Designing a minibinder against PtsN

The target was the PTS transporter subunit IIA-like nitrogen-regulatory protein PtsN from Rhizobium grahamii.

Target sequence: MAVCLDIIPEEIVINLPGGDRASALHHLATVLSREVRVPTQTISSALLGRERMGSTAIGGGVAVPHALLTDIAEPAKCLAILKHPIWFDAPDSEPVSVLLALLWPTSHENSYLPSLAGLMRRLRDPKLREALAAAQSVEEAALALSVSSDREITKNYANPLSYL

Starting binder: SEVSRDQAIELLMAVMEDELDELGITEEELREMAHEFLDKVDYRNKDNFAHVFAMFEAFVKARVAERRAQQ

The two are predicted to dock like this:
């Protein structure tokens, strides 16, 4: 199963700089470049190119900058909390403070939409969005994420003998 | 490659399935709403799907609010 719904601490950035959308996307590209070992300009161009086709803001203070790339071997994601909310042309006209950046290899294209659906479900919770926007550290953001994810693991419970 | 209608239905079900109890609707009702929604929305381009998911959520919530107001 190539769908990964967990956001790990190494994928979280707090106080992402950027006074406007293009600057914020460039800083995201710098972070993602280290993760996927692709030049920053390649990633920045892809994210900005997609954004020009229409805002990736989805409302509720969240945007999902994304691109499908041929030059990466594995999916990559970054959850970034902006230092200051910025205007992103959101459908609800609210500024954005949380960016979920997604880079997906074209070779793994079939896992993109299921993974996006799962991440969108997690980010639907306004309590999670508020906690992420207020997070002062990677640990705080990771804790908020871990609390929200516990409901996804309740299926197929075994009844183990825990004292063994 | 393009998203098929069947794929889009299943993705819309997956993104909203955990809300059924809170919304007070059945899986069958959600599926009917998904079909109605896709009659009006271009679902074939993968690049737009964050918006498609967000629009679907708003569509479902509006339909539920409508039903509650008529009770």
């Amino acid at each position: 199963m190539a769908v990964c719904l967990d956001i790990i601490p190494e994928e979280i950035v707090i106080n992402l700089p950027g006074g406007d959308r293009a600057s914020a996307l460039h800083h995201l590209a710098t972070v993602l470049s280290r993760e996927v070992r692709v030049p920053t300009q390649t990633i920045s161009s892809a994210l900005l190119g997609r954004e020009r086709m229409g805002s990736t803001a989805i409302g509720g203070g969240v945007a999902v900058p994304h691109a499908l790339l041929t030059d990466i071997a594995e999916p990559a994601k970054c959850l970034a909390i902006l230092k200051h909310p910025i205007w992103f042309d959101a459908p609800d006209s609210e500024p954005v403070s949380v960016l979920l950046a997604l880079l997906w290899p074209t070779s793994h294209e079939n896992s993109y939409l299921p993974s996006l659906a799962g991440l969108m479900r997690r980010l639907r919770d306004p309590k999670l969005r508020e906690a992420l926007a207020a997070a002062q550290s990677v640990e705080e953001a990771a804790l908020a994420l871990s609390v929200s994810s516990d409901r996804e693991i309740t299926k197929n419970y075994a009844n183990p003998l825990s004292y063994l | 490659s393009e998203v098929s209608r069947d794929q889009a239905i299943e993705l819309l079900m997956a993104v909203m399935e955990d809300e059924l109890d809170e919304l007070g609707i059945t899986e069958e009702e959600l599926r009917e709403m998904a079909h109605e929604f896709l009659d009006k929305v271009d679902y074939r381009n993968k690049d737009n799907f964050a918006h498609v998911f967000a629009m679907f959520e708003a569509f479902v919530k509006a339909r539920v609010a409508e039903r509650r107001a008529q009770q």

Every structure and effect described here was predicted, and none was measured.

1. The first step made E19Q, F53Y and E57K in the starting binder, the initial baseline. Binder Glu19 and Glu57 had formed salt bridges with target Arg124, while Phe53 lay against target Leu116, Ala117 and Met120. Under these mutations, predicted affinity went down sharply, and no reliable pose emerged. Removing both acids and putting a lysine near Arg124 may have been costly.

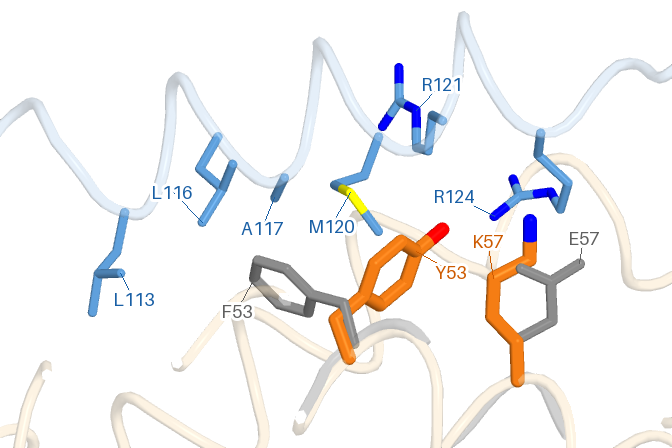
F53Y and E57K overlaid on the earlier pose near target Met120 and Arg124, with old side chains gray, new ones orange and target residues blue. The close-ups each come from a single predicted structure, whose polar contacts are dashed; the text goes by what most predictions agree on, which may be fewer bonds.

2. E19D, F53M and A54L changed two of the same positions plus binder Ala54, which had grazed target Ile58 and Met120. With these introduced, predicted affinity fell steeply. The binder could not be placed with confidence, leaving the cause unclear.

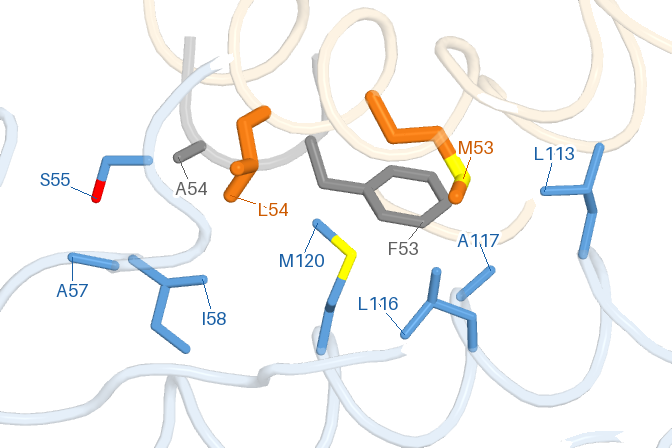
F53M and A54L near target Ile58, Leu116 and Met120.

3. A54V alone enlarged that same binder alanine. Compared with the baseline, it produced far looser predicted binding and no dependable pose. A branched side chain may have fitted poorly in this version of the interface.

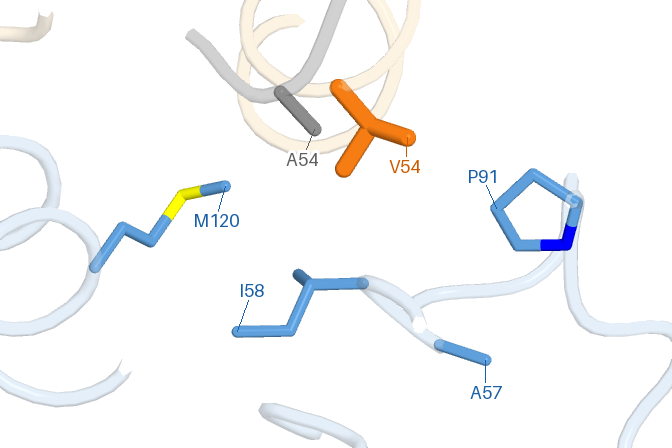
A54V near target Ala57, Ile58, Pro91 and Met120.

4. A54V returned with N48L and A50F in binder helix 3. Asn48 had only brushed target Arg50, and Ala50 target Ile58, Leu116 and Met120. Under these mutations, predicted affinity went up, giving a new baseline. Leu48 met target Met53, Phe50 nestled against target Thr56, Ile58, His66 and Met120, and Val54 made only light contact. Since valine alone had hurt, added nonpolar burial by one or both partners probably drove the gain.

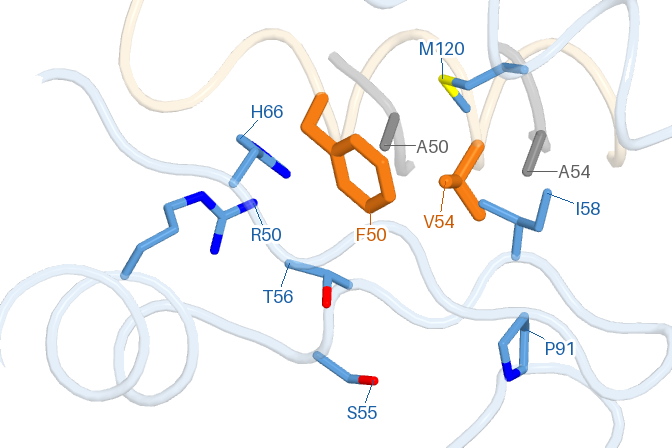
A50F and A54V near target Thr56, Ile58, His66 and Met120.

5. A14E replaced a helix 1 alanine that had skimmed target Arg121. With it introduced, predicted affinity held about steady, and the baseline stayed. Glu14 rested on target Ala117 without forming a salt bridge to Arg121, so its charge apparently added little.

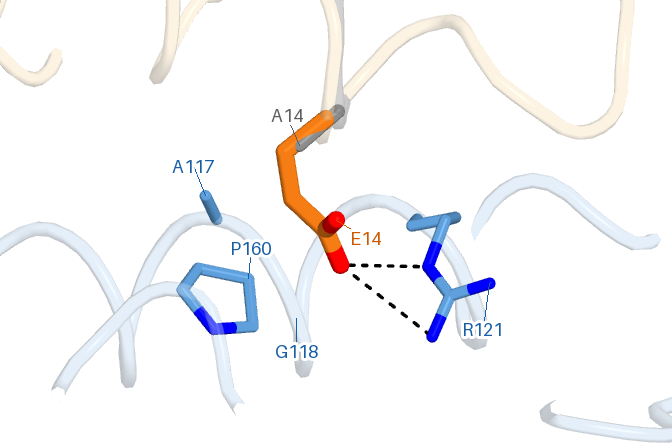
A14E near target Ala117 and Arg121.

6. F49Y, F50M and H51F altered binder Phe49, which had touched target Leu113, the newly installed Phe50, and His51, which had touched target Gly54. Against the baseline, they produced much looser predicted binding, with no trustworthy pose. Losing the Phe50 ring was a plausible cause, though it was not tested alone.

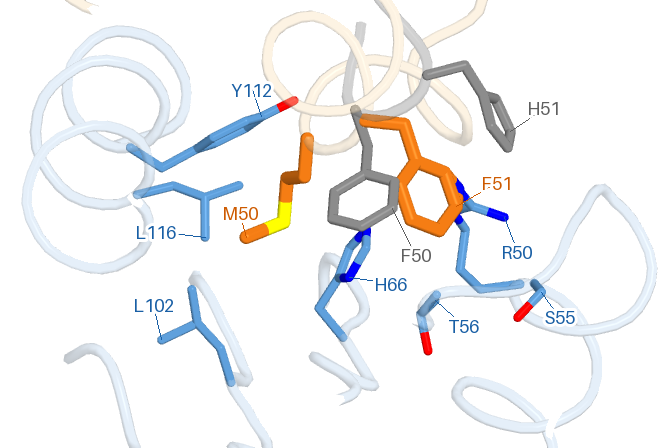
F50M and H51F near target Arg50, Thr56 and His66.

7. K46H, L48M and H51D came next. Binder Lys46 had contacted target Glu109, Tyr112 and Leu113, Leu48 target Met53, and His51 target Gly54. Under these mutations, predicted affinity was essentially unchanged, and they were not kept. His46 retained the same neighbors, Met48 reached target Arg50 as well as Met53, and Asp51 formed a salt bridge with that arginine. These positions seemed tolerant, although gains and losses could have cancelled.

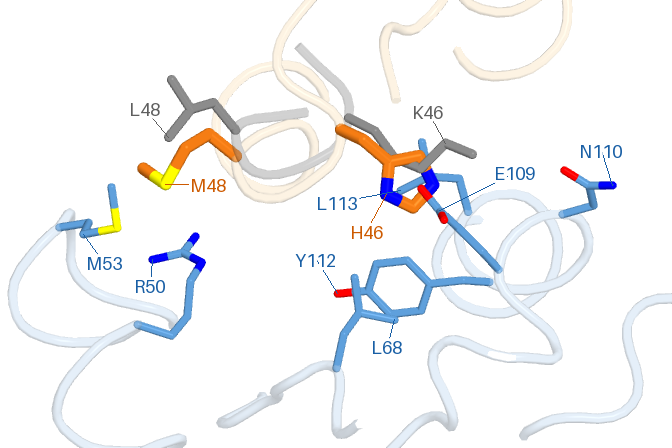
K46H and L48M near target Arg50, Met53, Glu109 and Leu113.

8. E19D, F49L and F53L shortened binder Glu19, beside target Arg124, and replaced the rings lying on target Leu113 and on Leu116, Ala117 and Met120. With these introduced, predicted affinity fell greatly. Asp19 paired with Arg124 and Leu49 still touched Leu113, but Leu53 missed Leu116, and binder Lys46 and Leu48 lost contacts. Shrinking both rings together may have loosened helix 3.

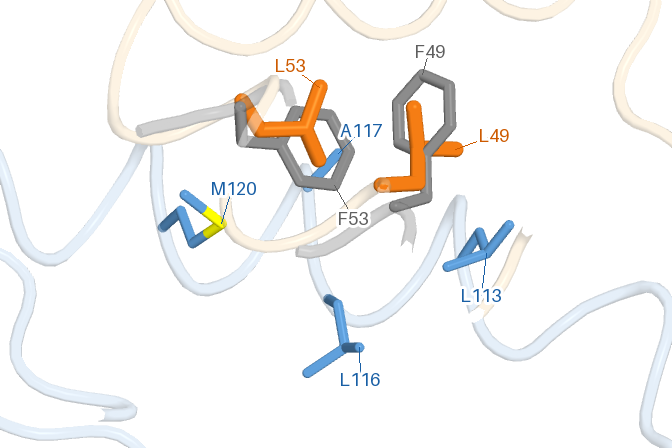
F49L and F53L near target Leu113, Leu116 and Met120.

9. A14G, E19F and F53Y changed binder residues that had faced target Arg121, Arg124 and the patch around Met120, respectively. Relative to the baseline, they produced far weaker predicted binding. Gly14 and Phe19 kept their neighbors, while Tyr53 left Leu116 and hydrogen-bonded to the target Leu113 backbone. Glycine may have destabilized helix 1, or the hydroxyl may have suited this greasy patch poorly.

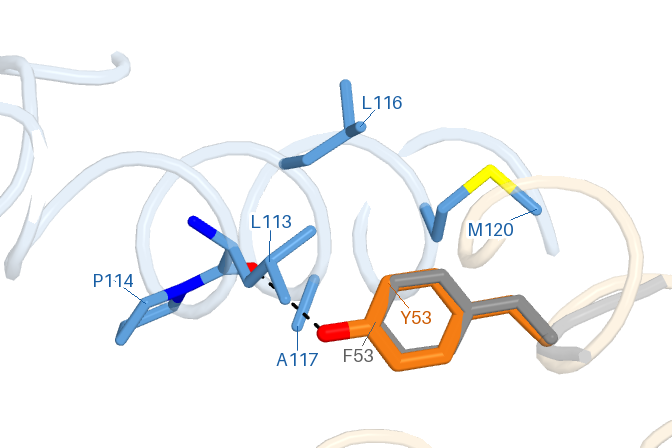
F53Y near target Leu113, Leu116, Ala117 and Met120.

10. E17L, H51Y and F53R replaced binder Glu17, which had formed a salt bridge with target Arg121, His51 beside target Gly54, and Phe53 on the nonpolar patch. Under these mutations, predicted affinity dropped heavily, and the pose was uncertain. Burying an arginine near the target's own arginines was one likely penalty.

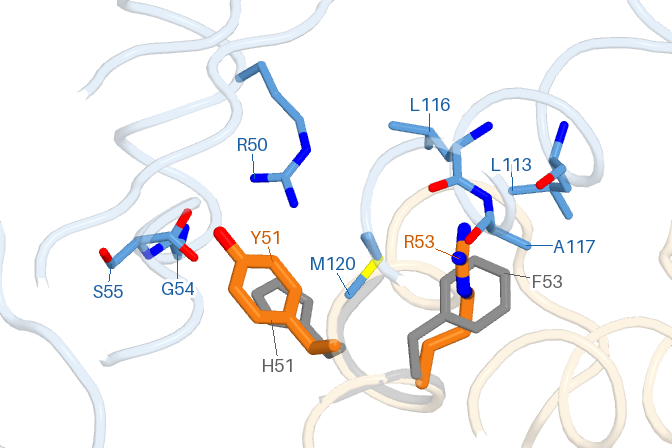
H51Y and F53R overlaid on the earlier pose near target Gly54, Leu116 and Met120.

11. V15L and D18Q accompanied F53L. Binder Val15 had touched target Ala117, and Asp18 had touched target Lys155 and formed a salt bridge with Arg121. With these introduced, predicted affinity fell. Leu15 shifted to target Met120 and Arg121, Gln18 offered Arg121 a neutral hydrogen bond, and Leu53 again missed Leu116. The lost charge may have contributed.

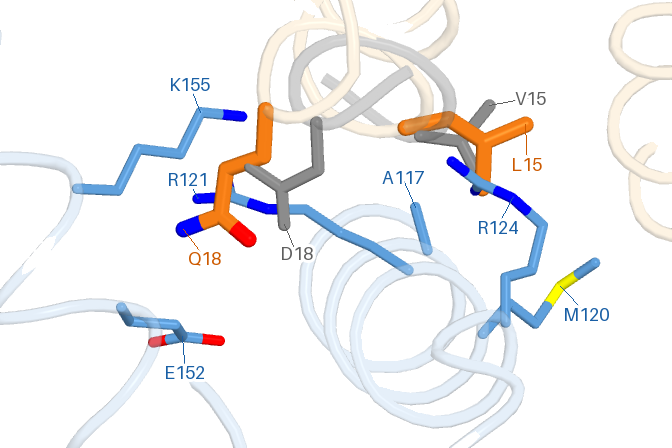
V15L and D18Q near target Met120, Arg121 and Arg124.

12. H51N alone replaced the binder histidine resting on target Gly54. Compared with the baseline, it produced tighter predicted binding and was carried forward. Asn51 kept that contact and hydrogen-bonded to target Arg50 and the Ser55 backbone, while binder Phe50 gained target Val64. A compact amide seemed well matched to this polar edge.

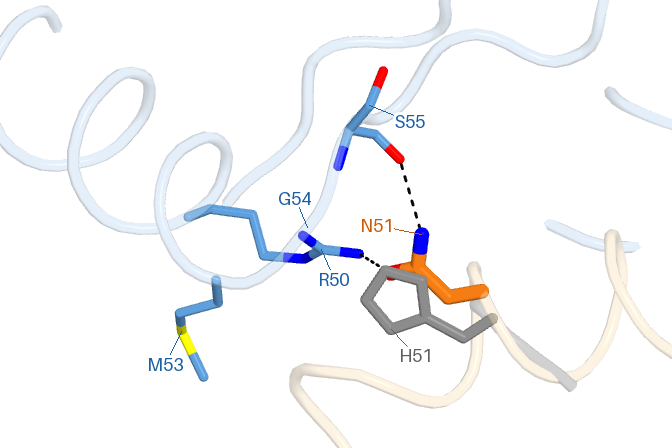
H51N near target Arg50, Gly54 and Ser55.

13. M16L changed a binder methionine that had made only glancing contact with target Arg124. Under this mutation, predicted affinity went down. Leu16 leaned more fully on the arginine, so the contacts did not explain the loss.

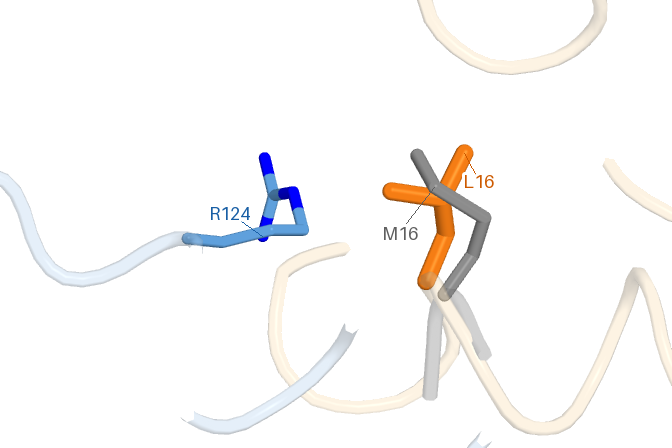
M16L near target Arg124.

14. S1K, L11F and E57D followed. Binder Ser1 had hydrogen-bonded to target Glu109, Leu11 had covered target Leu113 and Pro114, and Glu57 had paired with target Arg124. With these introduced, predicted affinity fell sharply. Lys1 lost the hydrogen bond, while Asp57 kept the salt bridge. Phe11 left Pro114 for target Leu116, Ala117 and Met120, perhaps displacing helix 1, since binder Val15 lost its backbone hydrogen bond to Arg124.

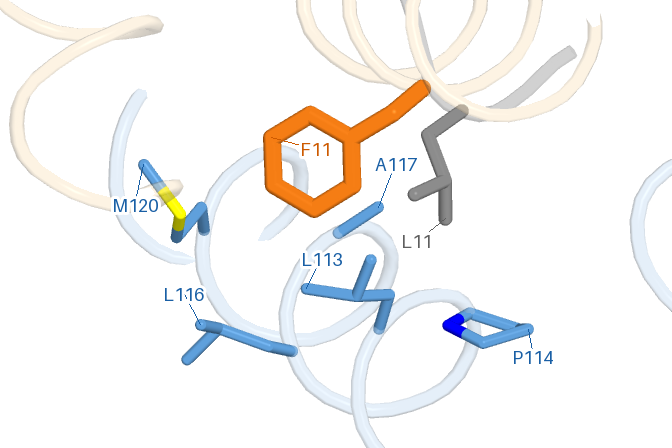
L11F near target Leu113, Pro114 and Met120.

15. D18V removed the binder acid that had paired with target Arg121 while sitting near target Glu152. Against the baseline, it produced looser predicted binding. Val18 still touched Arg121, but the salt bridge vanished, as did hydrogen bonds from binder Val15 and Asn51. As in step 11, a charge here seemed worth keeping.

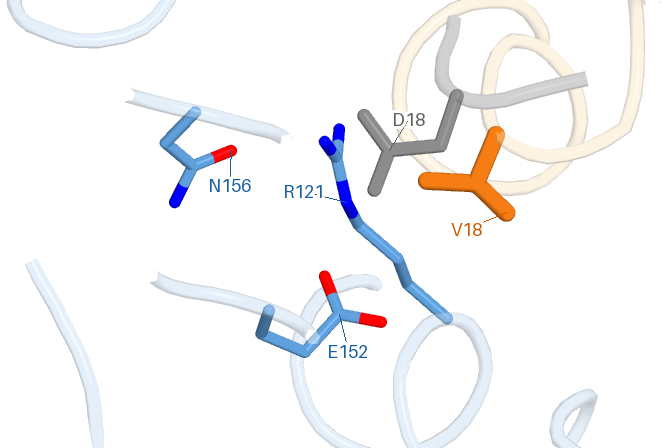
D18V near target Arg121 and Glu152.

16. L11M alone replaced the binder leucine on target Leu113 and Pro114. Under this mutation, predicted affinity went down steeply. Met11 reached only Leu113, and binder Phe50 lost target Met120. Like Phe11, it gave up Pro114, suggesting that leucine's shape mattered beyond its hydrophobicity.

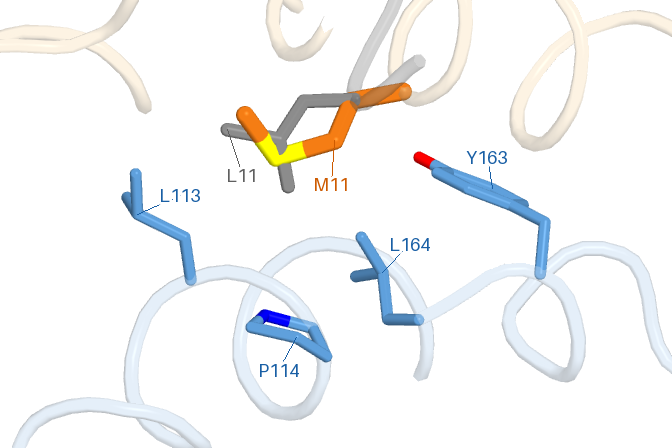
L11M near target Leu113 and Pro114.

17. E19Q was paired with E27R. Binder Glu19 had formed a salt bridge with target Arg124, whereas Glu27, in helix 2, had no lasting target contact. With these introduced, predicted affinity rose, and the variant became the baseline. Gln19 stayed against Arg124, binder Asp18 switched its salt bridge from Arg121 to Arg124, and Val54 settled onto target Met120. Asp18 thus appeared to make the acid at 19 dispensable, although Arg27, still off the interface, could have helped indirectly.

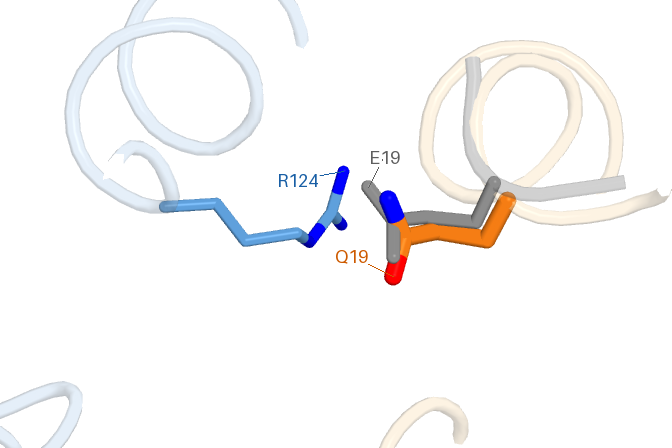
E19Q near target Arg124.

18. L11V, Q19E and F53W shrank the binder residue on target Leu113 and Pro114, restored the acid beside target Arg124, and enlarged the ring on target Leu116, Ala117 and Met120. Compared with the baseline, they produced far looser predicted binding and no convincing pose. Losing Leu11 and crowding position 53 were both plausible causes.

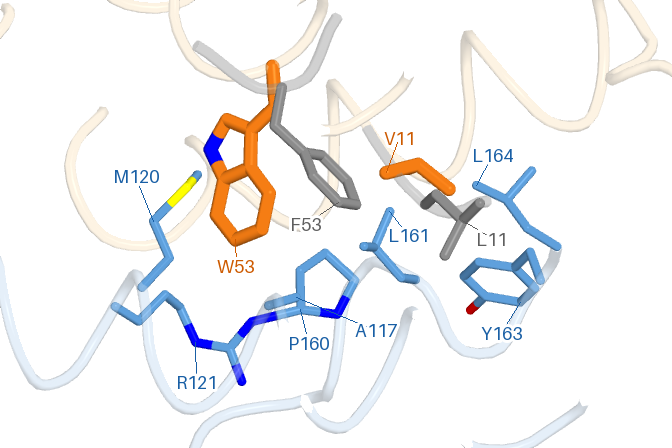
L11V and F53W near target Ala117, Met120 and Arg121.

19. E22P and A58Y changed binder residues that had made no stable target contact, while F53M replaced the ring on target Leu116, Ala117 and Met120. Under these mutations, predicted affinity went up, and all three were kept. Tyr58 reached target Pro91, Val54 gained target Ile58, Met53 held Ala117 and Met120, and Pro22 stayed off the interface. The wider footprint may have helped, but no mutation was isolated. Unlike in step 2, the methionine here had Phe50 nearby, possibly compensating for its lost contact with Leu116.

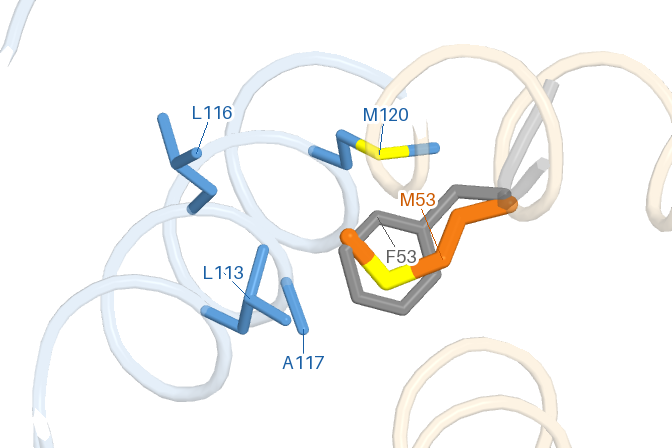
F53M near target Leu116, Ala117 and Met120.

Step 19 gave the best design overall, with a confidently modelled interface and far stronger predicted binding than the start. It carried E19Q, E22P, E27R, N48L, A50F, H51N, F53M, A54V and A58Y.

Final binder: SEVSRDQAIELLMAVMEDQLDPLGITREELREMAHEFLDKVDYRNKDLFFNVMVMFEYFVKARVAERRAQQ

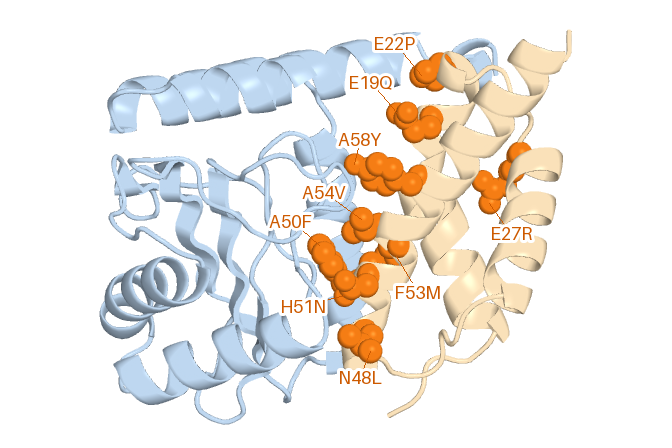
The final complex, with the target pale blue, the binder pale orange and side chains differing from the start as orange spheres.

The predictions favored a nonpolar center with well-fitted side chains. Binder Leu11 covered target Leu113 and Pro114, with Phe49 and Val15 alongside. Binder Phe50 filled the site lined by target Thr56, Ile58, Val64, His66, Leu116 and Met120. Position 53 accepted phenylalanine or, in the final setting, methionine, and Val54 appeared useful only with its altered neighbors. Binder Leu48 and Tyr58 extended the contact to target Met53 and Pro91.

Around that center, the predictions favored a small polar residue at binder position 51, especially asparagine, for target Arg50 and Ser55. They also favored acids at binder positions 18 and 57, facing target Arg121 and Arg124, while glutamine sufficed at 19. Replacing Leu11 or Met16 and neutralizing Asp18 looked best avoided. So did aromatic rings larger than histidine at 51 and leucine, tyrosine, tryptophan or arginine at 53, though these were only ever tested alongside other mutations.